The target is a DUF2283 domain-containing protein. Its site is a surface made mostly of β-strands, where aromatic and aliphatic side chains lie among charged and polar ones.

Target sequence: MTKMRHLKGKGKYDYDYINDILFFKVKDREYVRSIEFSNMVFDIDLEDFIVGMQIFEASKFLHIPKMYLKDIPKWNCNFTIKNGIVEINLFFQVSMRNKIIEKNPIIQQPTELPNSQIFIAVPA

The binder is a nanobody (VHH), starting from this sequence: QVQLQESGGGLVQAGGSLRLSCTYSGQLFGSPLIGWFRQAPGKERETVATIRLLGSYTQYADAVKGRFTISRDNAKDTVYLEMNSLKPEDTAVYYCASARYDWGRLVVYNWGQGTQVTVSS

Here is the predicted structure of the unmutated complex.
């Protein structure tokens, strides 16, 4: 049985308001290549870990007005790669008109990346 | 590695229309966007429009909104820029390029060789 590879790290995000793109990454890792599907780009490091992600049309994808994506006080991403499938579990909270709204989209996609689990959070 | 070739440039009168084509080949590794850029003499190269090759994402510079339309035909590996209501200030060399947004900045990986567009009054 091959041991599951793990990466846990502090992340950061940025929201490009003009272009409506939400970025997530591990702070201390650099990507060397990317793969894409749907409205997303995944950044992959030298060890074949997912270390970052871009979400295009983020306000439309999340059903949240762009202004509320500028400040996301709590979020994490969990990428689980097992048996040729990546499962992406996003969790984040936004503050809309003094209310906390939680979003937890889950995405699955075939992949050739090796089995691994990557957890990225803010605040770490 | 991506190779990009522009075509369709030329001389056109103000108020006229022109369609540019960008045919690309090779790997678009890590570059989810194709963009049109332009450079007028003595000026810096500027972004005109970008399109994602997957999905429906497009963006335009303010100066061309409502006049230019970027589109794609993935069966032909081609991106188009339809330019309408052309103005003399649209005169420039137009470049096609592969790109991505990286933390609020558009980063270009590969440039085409460019095609001249001249708009006369």
């Amino acid at each position: 049985m091959t041991k599951m590879r793990h990466l846990k790290g502090k992340g950061k995000y940025d929201y490009d308001y003009i272009n409506d793109i939400l970025f997530f990454k591990v702070k201390d890792r650099e990507y060397v290549r990317s793969i894409e599907f749907s409205n997303m780009v995944f950044d992959i490091d030298l060890e074949d870990f997912i270390v970052g992600m871009q979400i295009f049309e983020a306000s439309k994808f999340l059903h949240i007005p762009k202004m509320y994506l500028k400040d996301i006080p709590k979020w994490n991403c969990n990428f689980t790669i097992k048996n040729g499938i990546v499962e992406i579990n996003l969790f984040f909270q936004v503050s809309m008109r003094n209310k906390i709204i939680e979003k937890n989209p889950i995405i699955q996609q075939p992949t050739e990346l090796p089995n691994s689990q990557i957890f990225i959070a803010v605040p770490a | 590695q991506v190779q990009l070739q522009e075509s369709g440039g030329g001389l056109v009168q103000a108020g006229g229309s022109l369609r540019l084509s960008c045919t690309y080949s090779g790997q678009l590794f890590g570059s989810p966007l194709i963009g049109w850029f332009r450079q007028a003499p003595g000026k810096e190269r500027e972004t005109v429009a970008t399109i994602r090759l997957l999905g429906s994402y497009t963006q335009y510079a303010d100066a061309v909104k409502g006049r230019f339309t970027i589109s794609r035909d993935n069966a032909k590996d081609t991106v188009y820029l339809e330019m309408n209501s052309l103005k003399p200030e649209d005169t420039a060399v137009y470049y096609c390029a592969s790109a991505r947004y990286d933390w609020g900045r558009l980063v270009v990986y590969n440039w085409g060789q460019g095609t001249q567009v001249t708009v006369s009054s």

Residues are numbered sequentially along each chain, not by an antibody scheme, and CDR1 to CDR3 are the nanobody's binding loops. Every structure and effect on binding described here comes from computation, not experiment. Each variant is compared with the parent sequence, the best design so far. In the questions, the residues being changed are the binder's and their partners are the target's.

## Variant 1

Q: In CDR1, Phe29 only grazes Ser34, while Pro32 rests against Val41. What does F29S+P32N do?

A: Predicted binding is improved, and both changes are carried forward. Ser29 has no lasting partner, while Asn32 touches target Glu36 as well as Val41. Either that added contact or the removal of a little-used aromatic ring could be responsible.

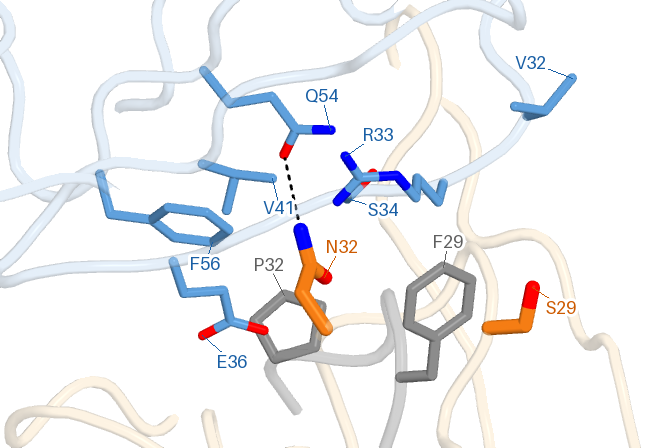
P32N and F29S, with old side chains gray and new ones orange, near target residues in blue, including Ser34, Glu36 and Val41. In every panel, a dashed line is a polar contact in that particular model; some don't hold up in repeat predictions, and the text doesn't count them.

## Variant 2

Q: In CDR2, Arg52 forms a salt bridge with Glu36 and hydrogen bonds to the Ser38 and Met40 backbones, and Leu54 touches Glu36 and Phe37. In CDR3, Trp103 covers Lys12 to Asp14, Phe23 and Lys25, while Gly104 skims Asp14, Asp16 and Phe23. How does R52L+L54G+W103Q+G104R fare?

A: The set is expected to help and gives the new parent sequence. The binder shifts: Leu52 lies against target Glu36, Val41 and Phe56, the Gly54 backbone bonds to Glu36, and Gln103 touches Lys12, Asp14 and Lys25. Arg104 makes a salt bridge with target Asp14, bonds to the Tyr15 backbone and contacts Phe23, which may offset the polar contacts lost with Arg52.

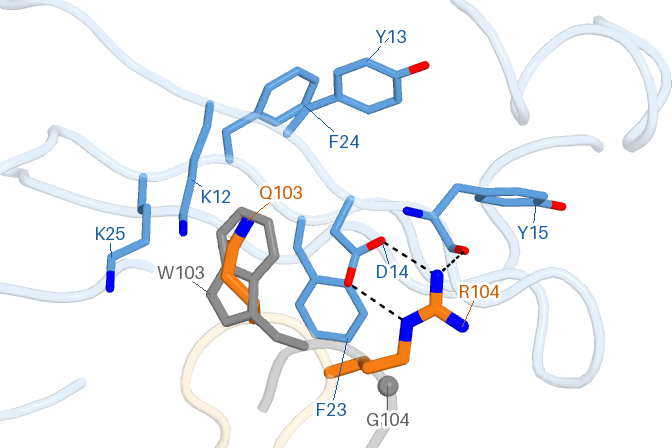
W103Q and G104R with target Lys12, Asp14, Tyr15, Phe23 and Lys25.

## Variant 3

Q: Gly54 bonds to Glu36, and Gln103 touches Lys12, Asp14 and Lys25. In CDR3, Arg100 leans on Tyr31, which Tyr109 just brushes. What follows from G54K+R100Y+Q103T+Y109Q?

A: Predicted binding is greatly reduced. Thr103 reaches only target Asp14, Gln109 has no regular partner, and binder Leu52 loses target Glu36. A short side chain at 103 may be part of the cost.

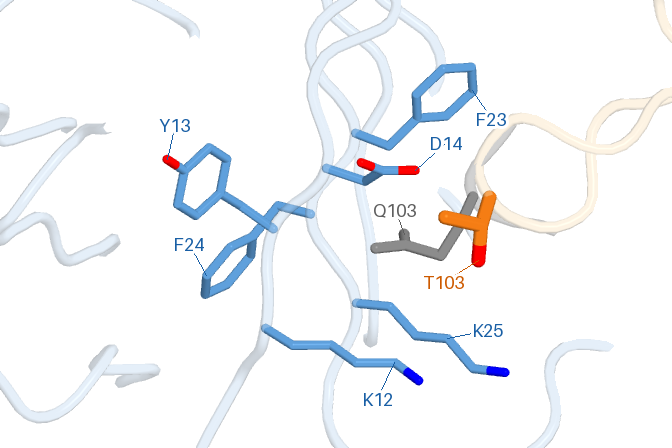
Q103T with target Lys12, Asp14 and Lys25.

## Variant 4

Q: Ser31 in CDR1 has no lasting contact with the target. Does S31V matter?

A: It is expected to hurt. Val31 also lacks a partner, but binder Asp102 loses its salt bridge to target Lys25, while binder Arg100 gains one to Asp43. The effect is probably indirect, perhaps through loop shape.

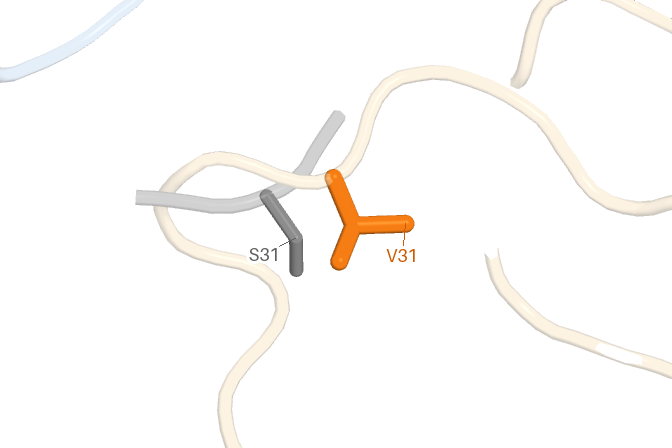
S31V, with no target residue near enough to draw.

## Variant 5

Q: The Gly30 backbone in CDR1 bonds to Tyr31, Leu52 touches Glu36, Val41 and Phe56, Leu53 grazes Glu36, and Arg104 pairs with Asp14. What about G30N+L52R+L53I+R104G?

A: This variant is predicted to bind much more weakly. In a shifted pose, Arg52 regains its salt bridge with target Glu36, but the bonds from positions 30 and 104 to target Tyr31, Asp14 and Tyr15 disappear. Those losses plausibly outweigh the gain.

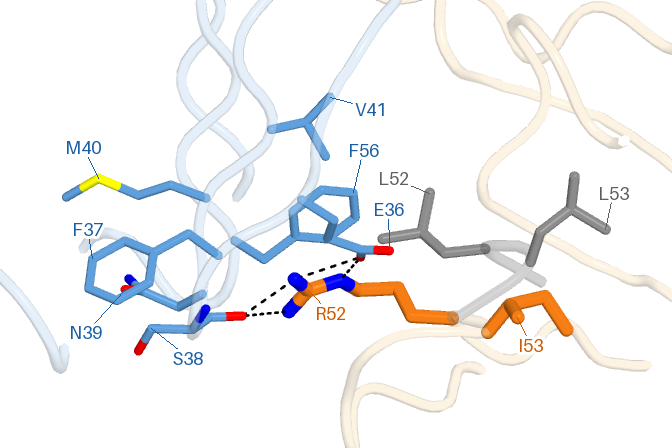
L52R and L53I with target Glu36, Ser38, Val41 and Phe56.

## Variant 6

Q: Ser29 and Ser31 lack regular partners, Leu52 meets Glu36, Val41 and Phe56, and Gln103 meets Lys12, Asp14 and Lys25. How does S29L+S31V+L52R+Q103W compare?

A: It is expected to hurt badly, even though Arg52 and Trp103 come from the starting design. The binder cannot be placed reliably, so contacts offer no explanation.

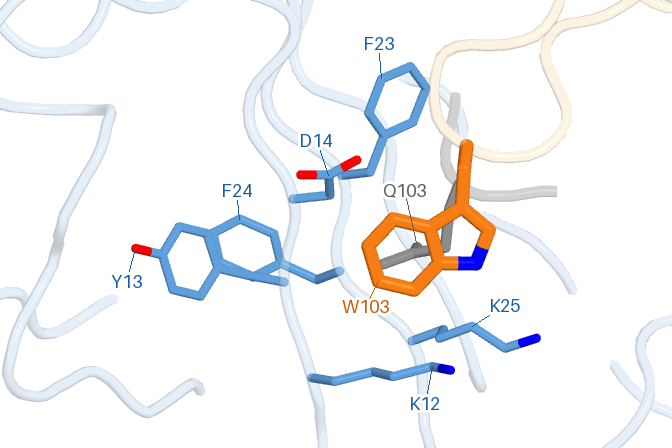
Q103W with target Lys12, Asp14, Phe23 and Lys25.

## Variant 7

Q: In CDR3, Arg100 lies against Tyr31, and Tyr101 against Phe23 and Phe56. What is the effect of R100F+Y101F?

A: Predicted binding is sharply reduced, and the modelled arrangement is uncertain. The changes remove a positive charge and a hydroxyl, either of which might matter even among aromatic partners.

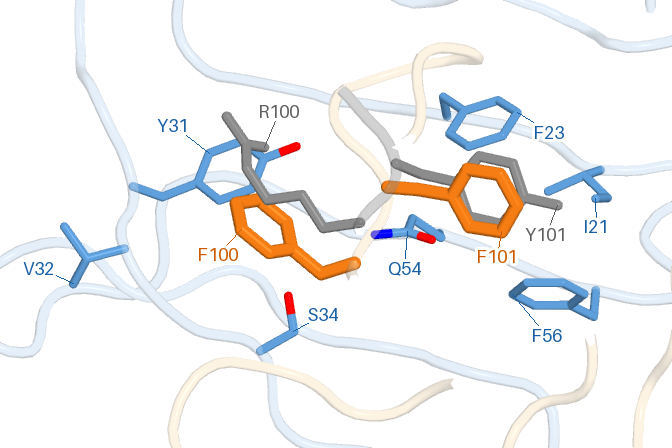
Y101F and R100F with target Phe23, Tyr31 and Phe56.

## Variant 8

Q: Arg100 rests on the ring of Tyr31. What does R100Q do alone?

A: Much weaker binding is predicted. Gln100 nevertheless keeps that contact and hydrogen bonds to target Tyr31, Ser34 and Asp43, while binder Asn32 and Tyr57 each lose a contact. Arginine's charge near the acidic Asp43 may be worth more than neutral hydrogen bonds.

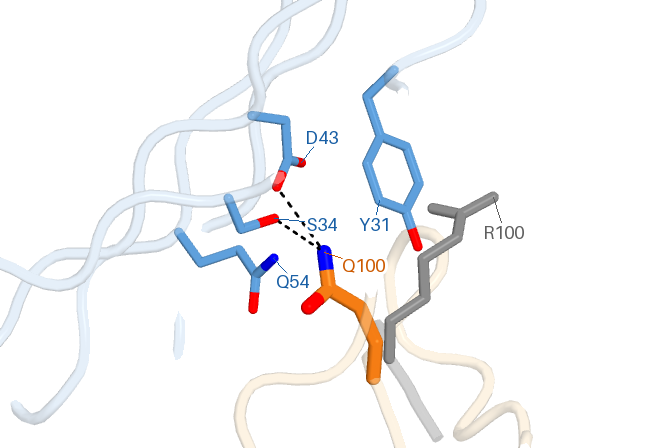
R100Q with target Tyr31, Ser34, Asp43 and Gln54.

## Variant 9

Q: Gly54 hydrogen bonds to Glu36 through its backbone. What happens when G54A adds a methyl group?

A: The change is expected to hurt greatly. Ala54 keeps the bond and also presses against target Glu36, so contacts do not explain the result. Glycine may permit a backbone turn that is costly for other residues.

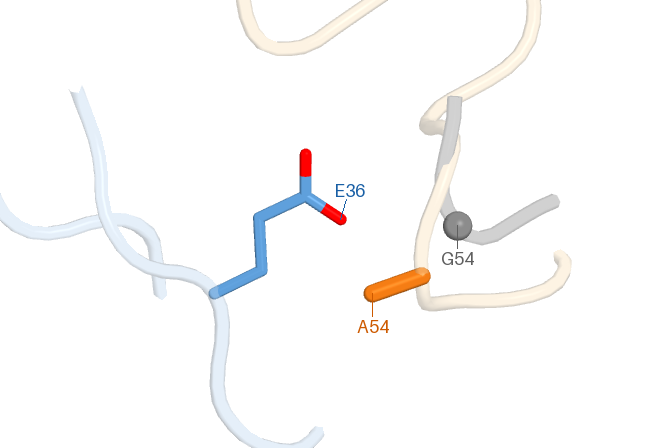
G54A beside target Glu36.

## Variant 10

Q: Tyr57 in CDR2 touches Asn39, Phe56 and Glu57. Arg100 meets Tyr31, Tyr101 meets Phe23 and Phe56, and Asp102 pairs with Lys25. Where does Y57P+R100Y+Y101V+D102S lead?

A: Predicted binding is greatly reduced, with no dependable model of the complex. Removing aromatic contacts and charges together probably takes away too much.

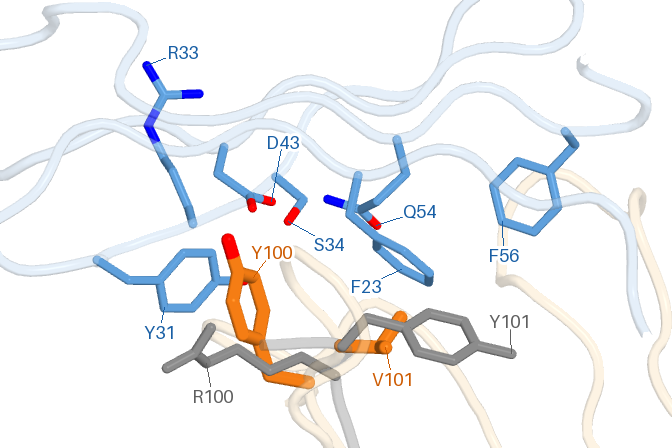
Y101V and R100Y, overlaid on the parent's pose, with target Phe23, Tyr31 and Phe56.

## Variant 11

Q: Gly30 bonds to Tyr31, Leu52 contacts Glu36, Val41 and Phe56, Leu53 skims Glu36, and Arg104 engages Asp14, Tyr15 and Phe23. How does G30S+L52F+L53V+R104N perform?

A: It is predicted to bind far more weakly, and its position on the target is unresolved. One possible cause is that short, neutral Asn104 cannot form arginine's salt bridge.

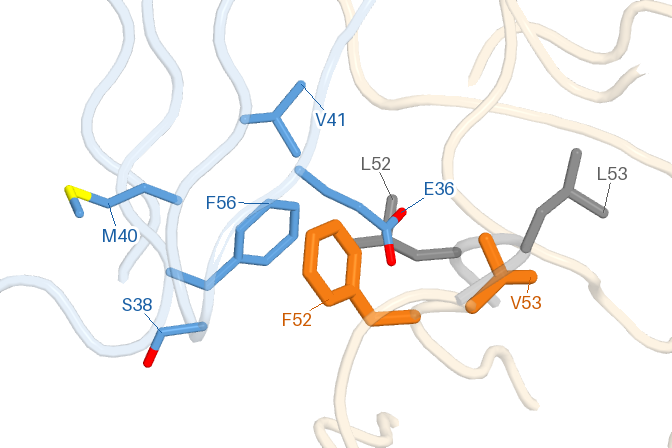
L52F and L53V with target Glu36, Val41 and Phe56.

## Variant 12

Q: Asn32 touches Ser34, Leu52 and Gly54 both meet Glu36, and Arg104 pairs with Asp14. What comes of N32D+L52F+G54R+R104G?

A: The combination is expected to hurt severely, and no trustworthy pose emerges. Losing Gly54, already costly in variant 9, may contribute, as may losing the charge at 104.

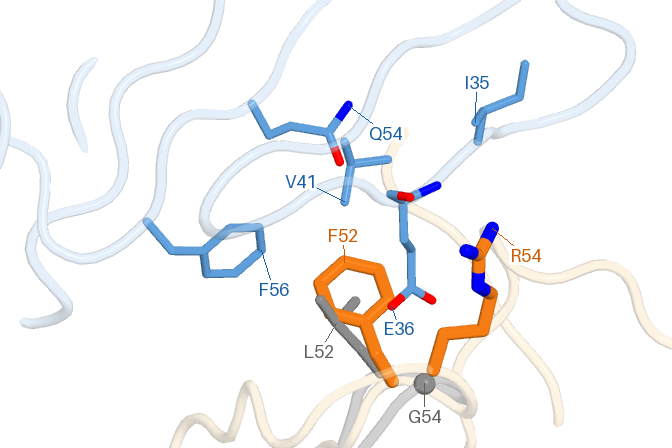
L52F and G54R, overlaid on the parent's pose, with target Glu36, Val41 and Phe56.

## Variant 13

Q: Asn32 touches Ser34, and Gln103 touches Lys12, Asp14 and Lys25. In CDR2, Thr58 has no regular partner and Gln59 meets Asn19 and Ile21. What does N32P+T58I+Q59L+Q103L do?

A: Predicted binding is improved, making this the parent sequence. Pro32 touches target Ser34 and Val41, Ile58 stays free, and Leu59 contacts Asn19. Leu103 lies against target Lys12, Tyr13, Phe23 and Lys25. Leucine probably suits those rings and the lysines' hydrocarbon stems, though its contribution is not isolated.

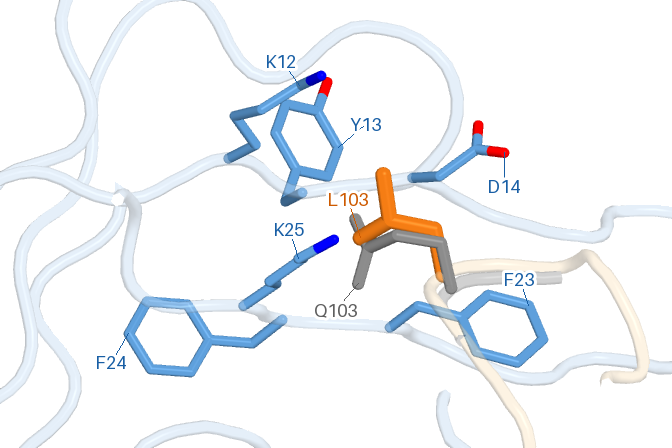
Q103L with target Lys12, Tyr13, Phe23 and Lys25.

## Variant 14

Q: Gly54 bonds to Glu36, Leu59 touches Asn19, Asp102 pairs with Lys25, and Leu103 covers the patch around Phe23. How does G54N+L59W+D102T+L103V fare?

A: Far weaker binding is predicted. Asn54 and Trp59 add hydrogen bonds, but the salt bridge to target Lys25 goes and Val103 reaches only Asp14. The thinner CDR3 contact and the loss of glycine are both plausible causes.

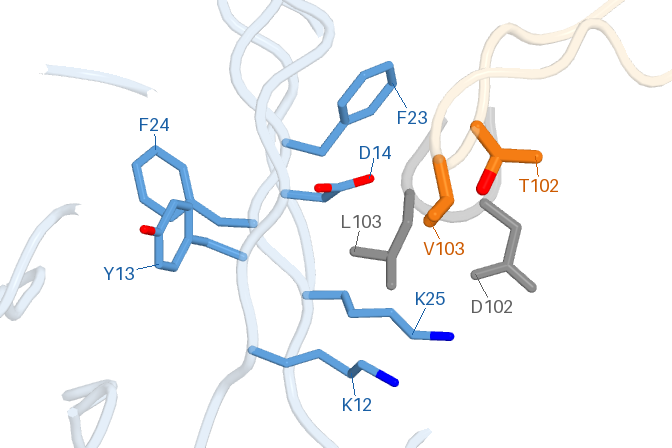
L103V and D102T with target Asp14, Phe23 and Lys25.

## Variant 15

Q: Gly30, Arg100 and Tyr109 all contact Tyr31, while Leu52 sits against Glu36, Val41 and Phe56. What about G30F+L52G+R100Y+Y109M?

A: Predicted binding is reduced. Phe30 adds contact with target Arg33 and a backbone bond to Ser34, and Tyr100 and Met109 stay on Tyr31. Gly52, however, scarcely reaches the target. Losing leucine's bulk and arginine's charge may outweigh the additions.

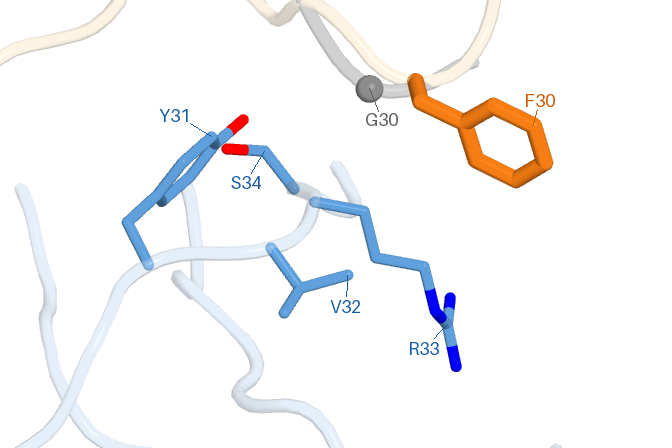
G30F with target Tyr31, Val32, Arg33 and Ser34.

## Variant 16

Q: Gly54 bonds to Glu36, Tyr57 contacts Asn19, Phe56 and Glu57, and Leu103 and Arg104 share Phe23, with the arginine also pairing with Asp14. What follows from G54Q+Y57R+L103F+R104W?

A: These changes are expected to hurt greatly. The pose is too uncertain to interpret, although two large neighbouring rings could crowd CDR3, and tryptophan cannot keep the salt bridge.

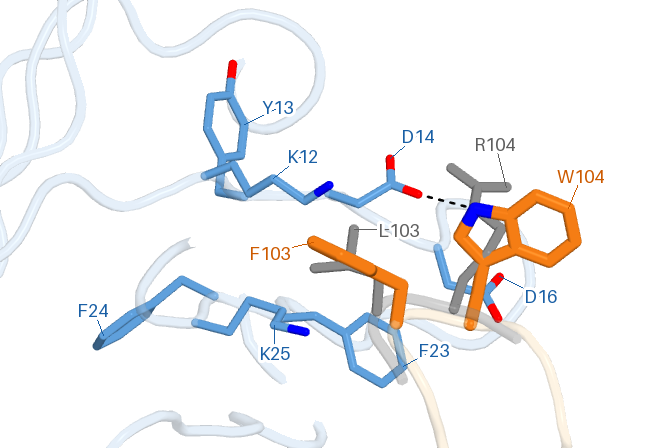
L103F and R104W with target Asp14, Asp16, Phe23 and Lys25.

## Variant 17

Q: Pro32 rests against Ser34 and Val41. What is the effect of P32S?

A: This variant is predicted to bind more tightly and becomes the parent sequence. Ser32 only brushes the target, but the backbones of binder Gly55 and Ser56 gain hydrogen bonds to target Glu36. A small, less rigid residue in CDR1 may let CDR2 settle more closely.

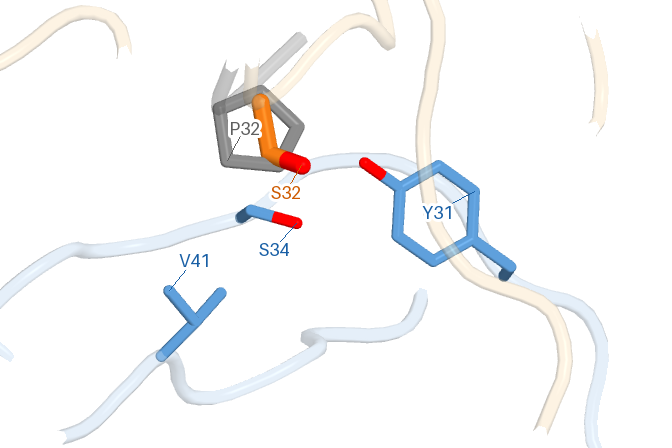
P32S with target Tyr31, Ser34 and Val41.

## Variant 18

Q: Tyr57 lies against Phe56 and Glu57. What happens when Y57F removes its hydroxyl?

A: Predicted binding is reduced, so tyrosine stays. Phe57 keeps target Phe56 but trades Glu57 for Ile21. The hydroxyl may help orient the ring toward the polar edge of the site.

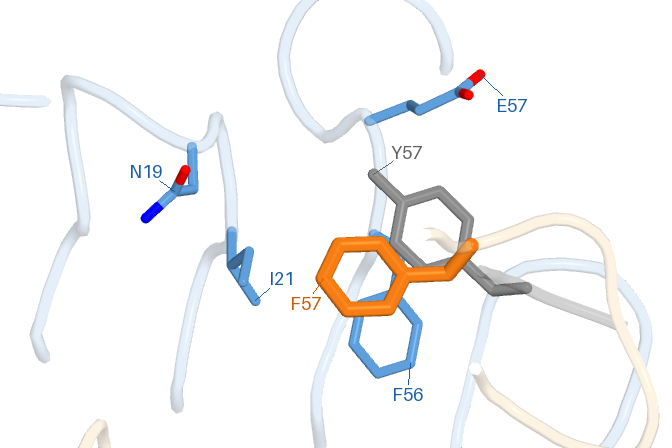
Y57F with target Asn19, Ile21, Phe56 and Glu57.

## The resulting design

Variant 17 is the best overall and is predicted to bind much more tightly than the start. It carries F29S+P32S+R52L+L54G+T58I+Q59L+W103L+G104R.

Final sequence: QVQLQESGGGLVQAGGSLRLSCTYSGQLSGSSLIGWFRQAPGKERETVATILLGGSYILYADAVKGRFTISRDNAKDTVYLEMNSLKPEDTAVYYCASARYDLRRLVVYNWGQGTQVTVSS

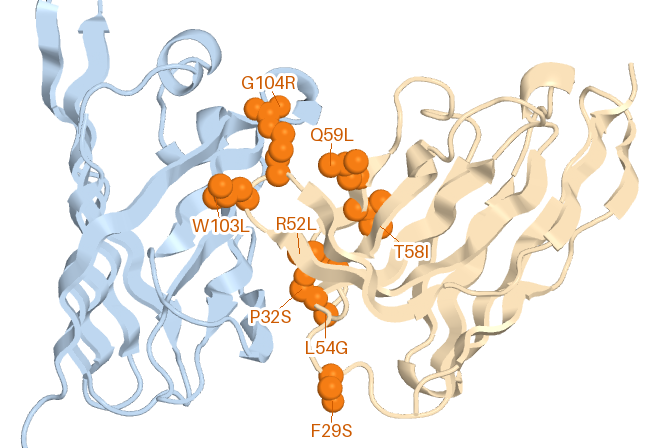
The whole final complex, with the target pale blue, the binder pale orange and side chains that differ from the start as orange spheres.

In the binder's CDR3, the predictions favor charged residues around nonpolar contacts. Arg100 lies on target Tyr31, Asp102 pairs with target Lys25, and Arg104 pairs with target Asp14. Between them, aromatic Tyr101 meets target Phe23 and Phe56, and aliphatic Leu103 covers Phe23 and the nearby lysines. Only Arg100 is tested alone; support for the others comes from combined changes.

In CDR2, they favor a medium-sized hydrophobic Leu52 against target Val41 and Phe56, a flexible Gly54–Gly55–Ser56 stretch offering its backbone to target Glu36, and Tyr57 with its hydroxyl. Leu59 adds contact with target Asn19 and Ile21. In CDR1, Gly30 bonds to target Tyr31, and serine is preferred over valine at 31 and over proline at 32.

The predictions argue against adding a side chain at binder position 54 or neutralizing Arg100 and, less directly, against removing the charges at 102 and 104 or shortening 103 to threonine or valine. Extra contacts alone are a poor guide, since several variants gain them and are still predicted to bind more weakly.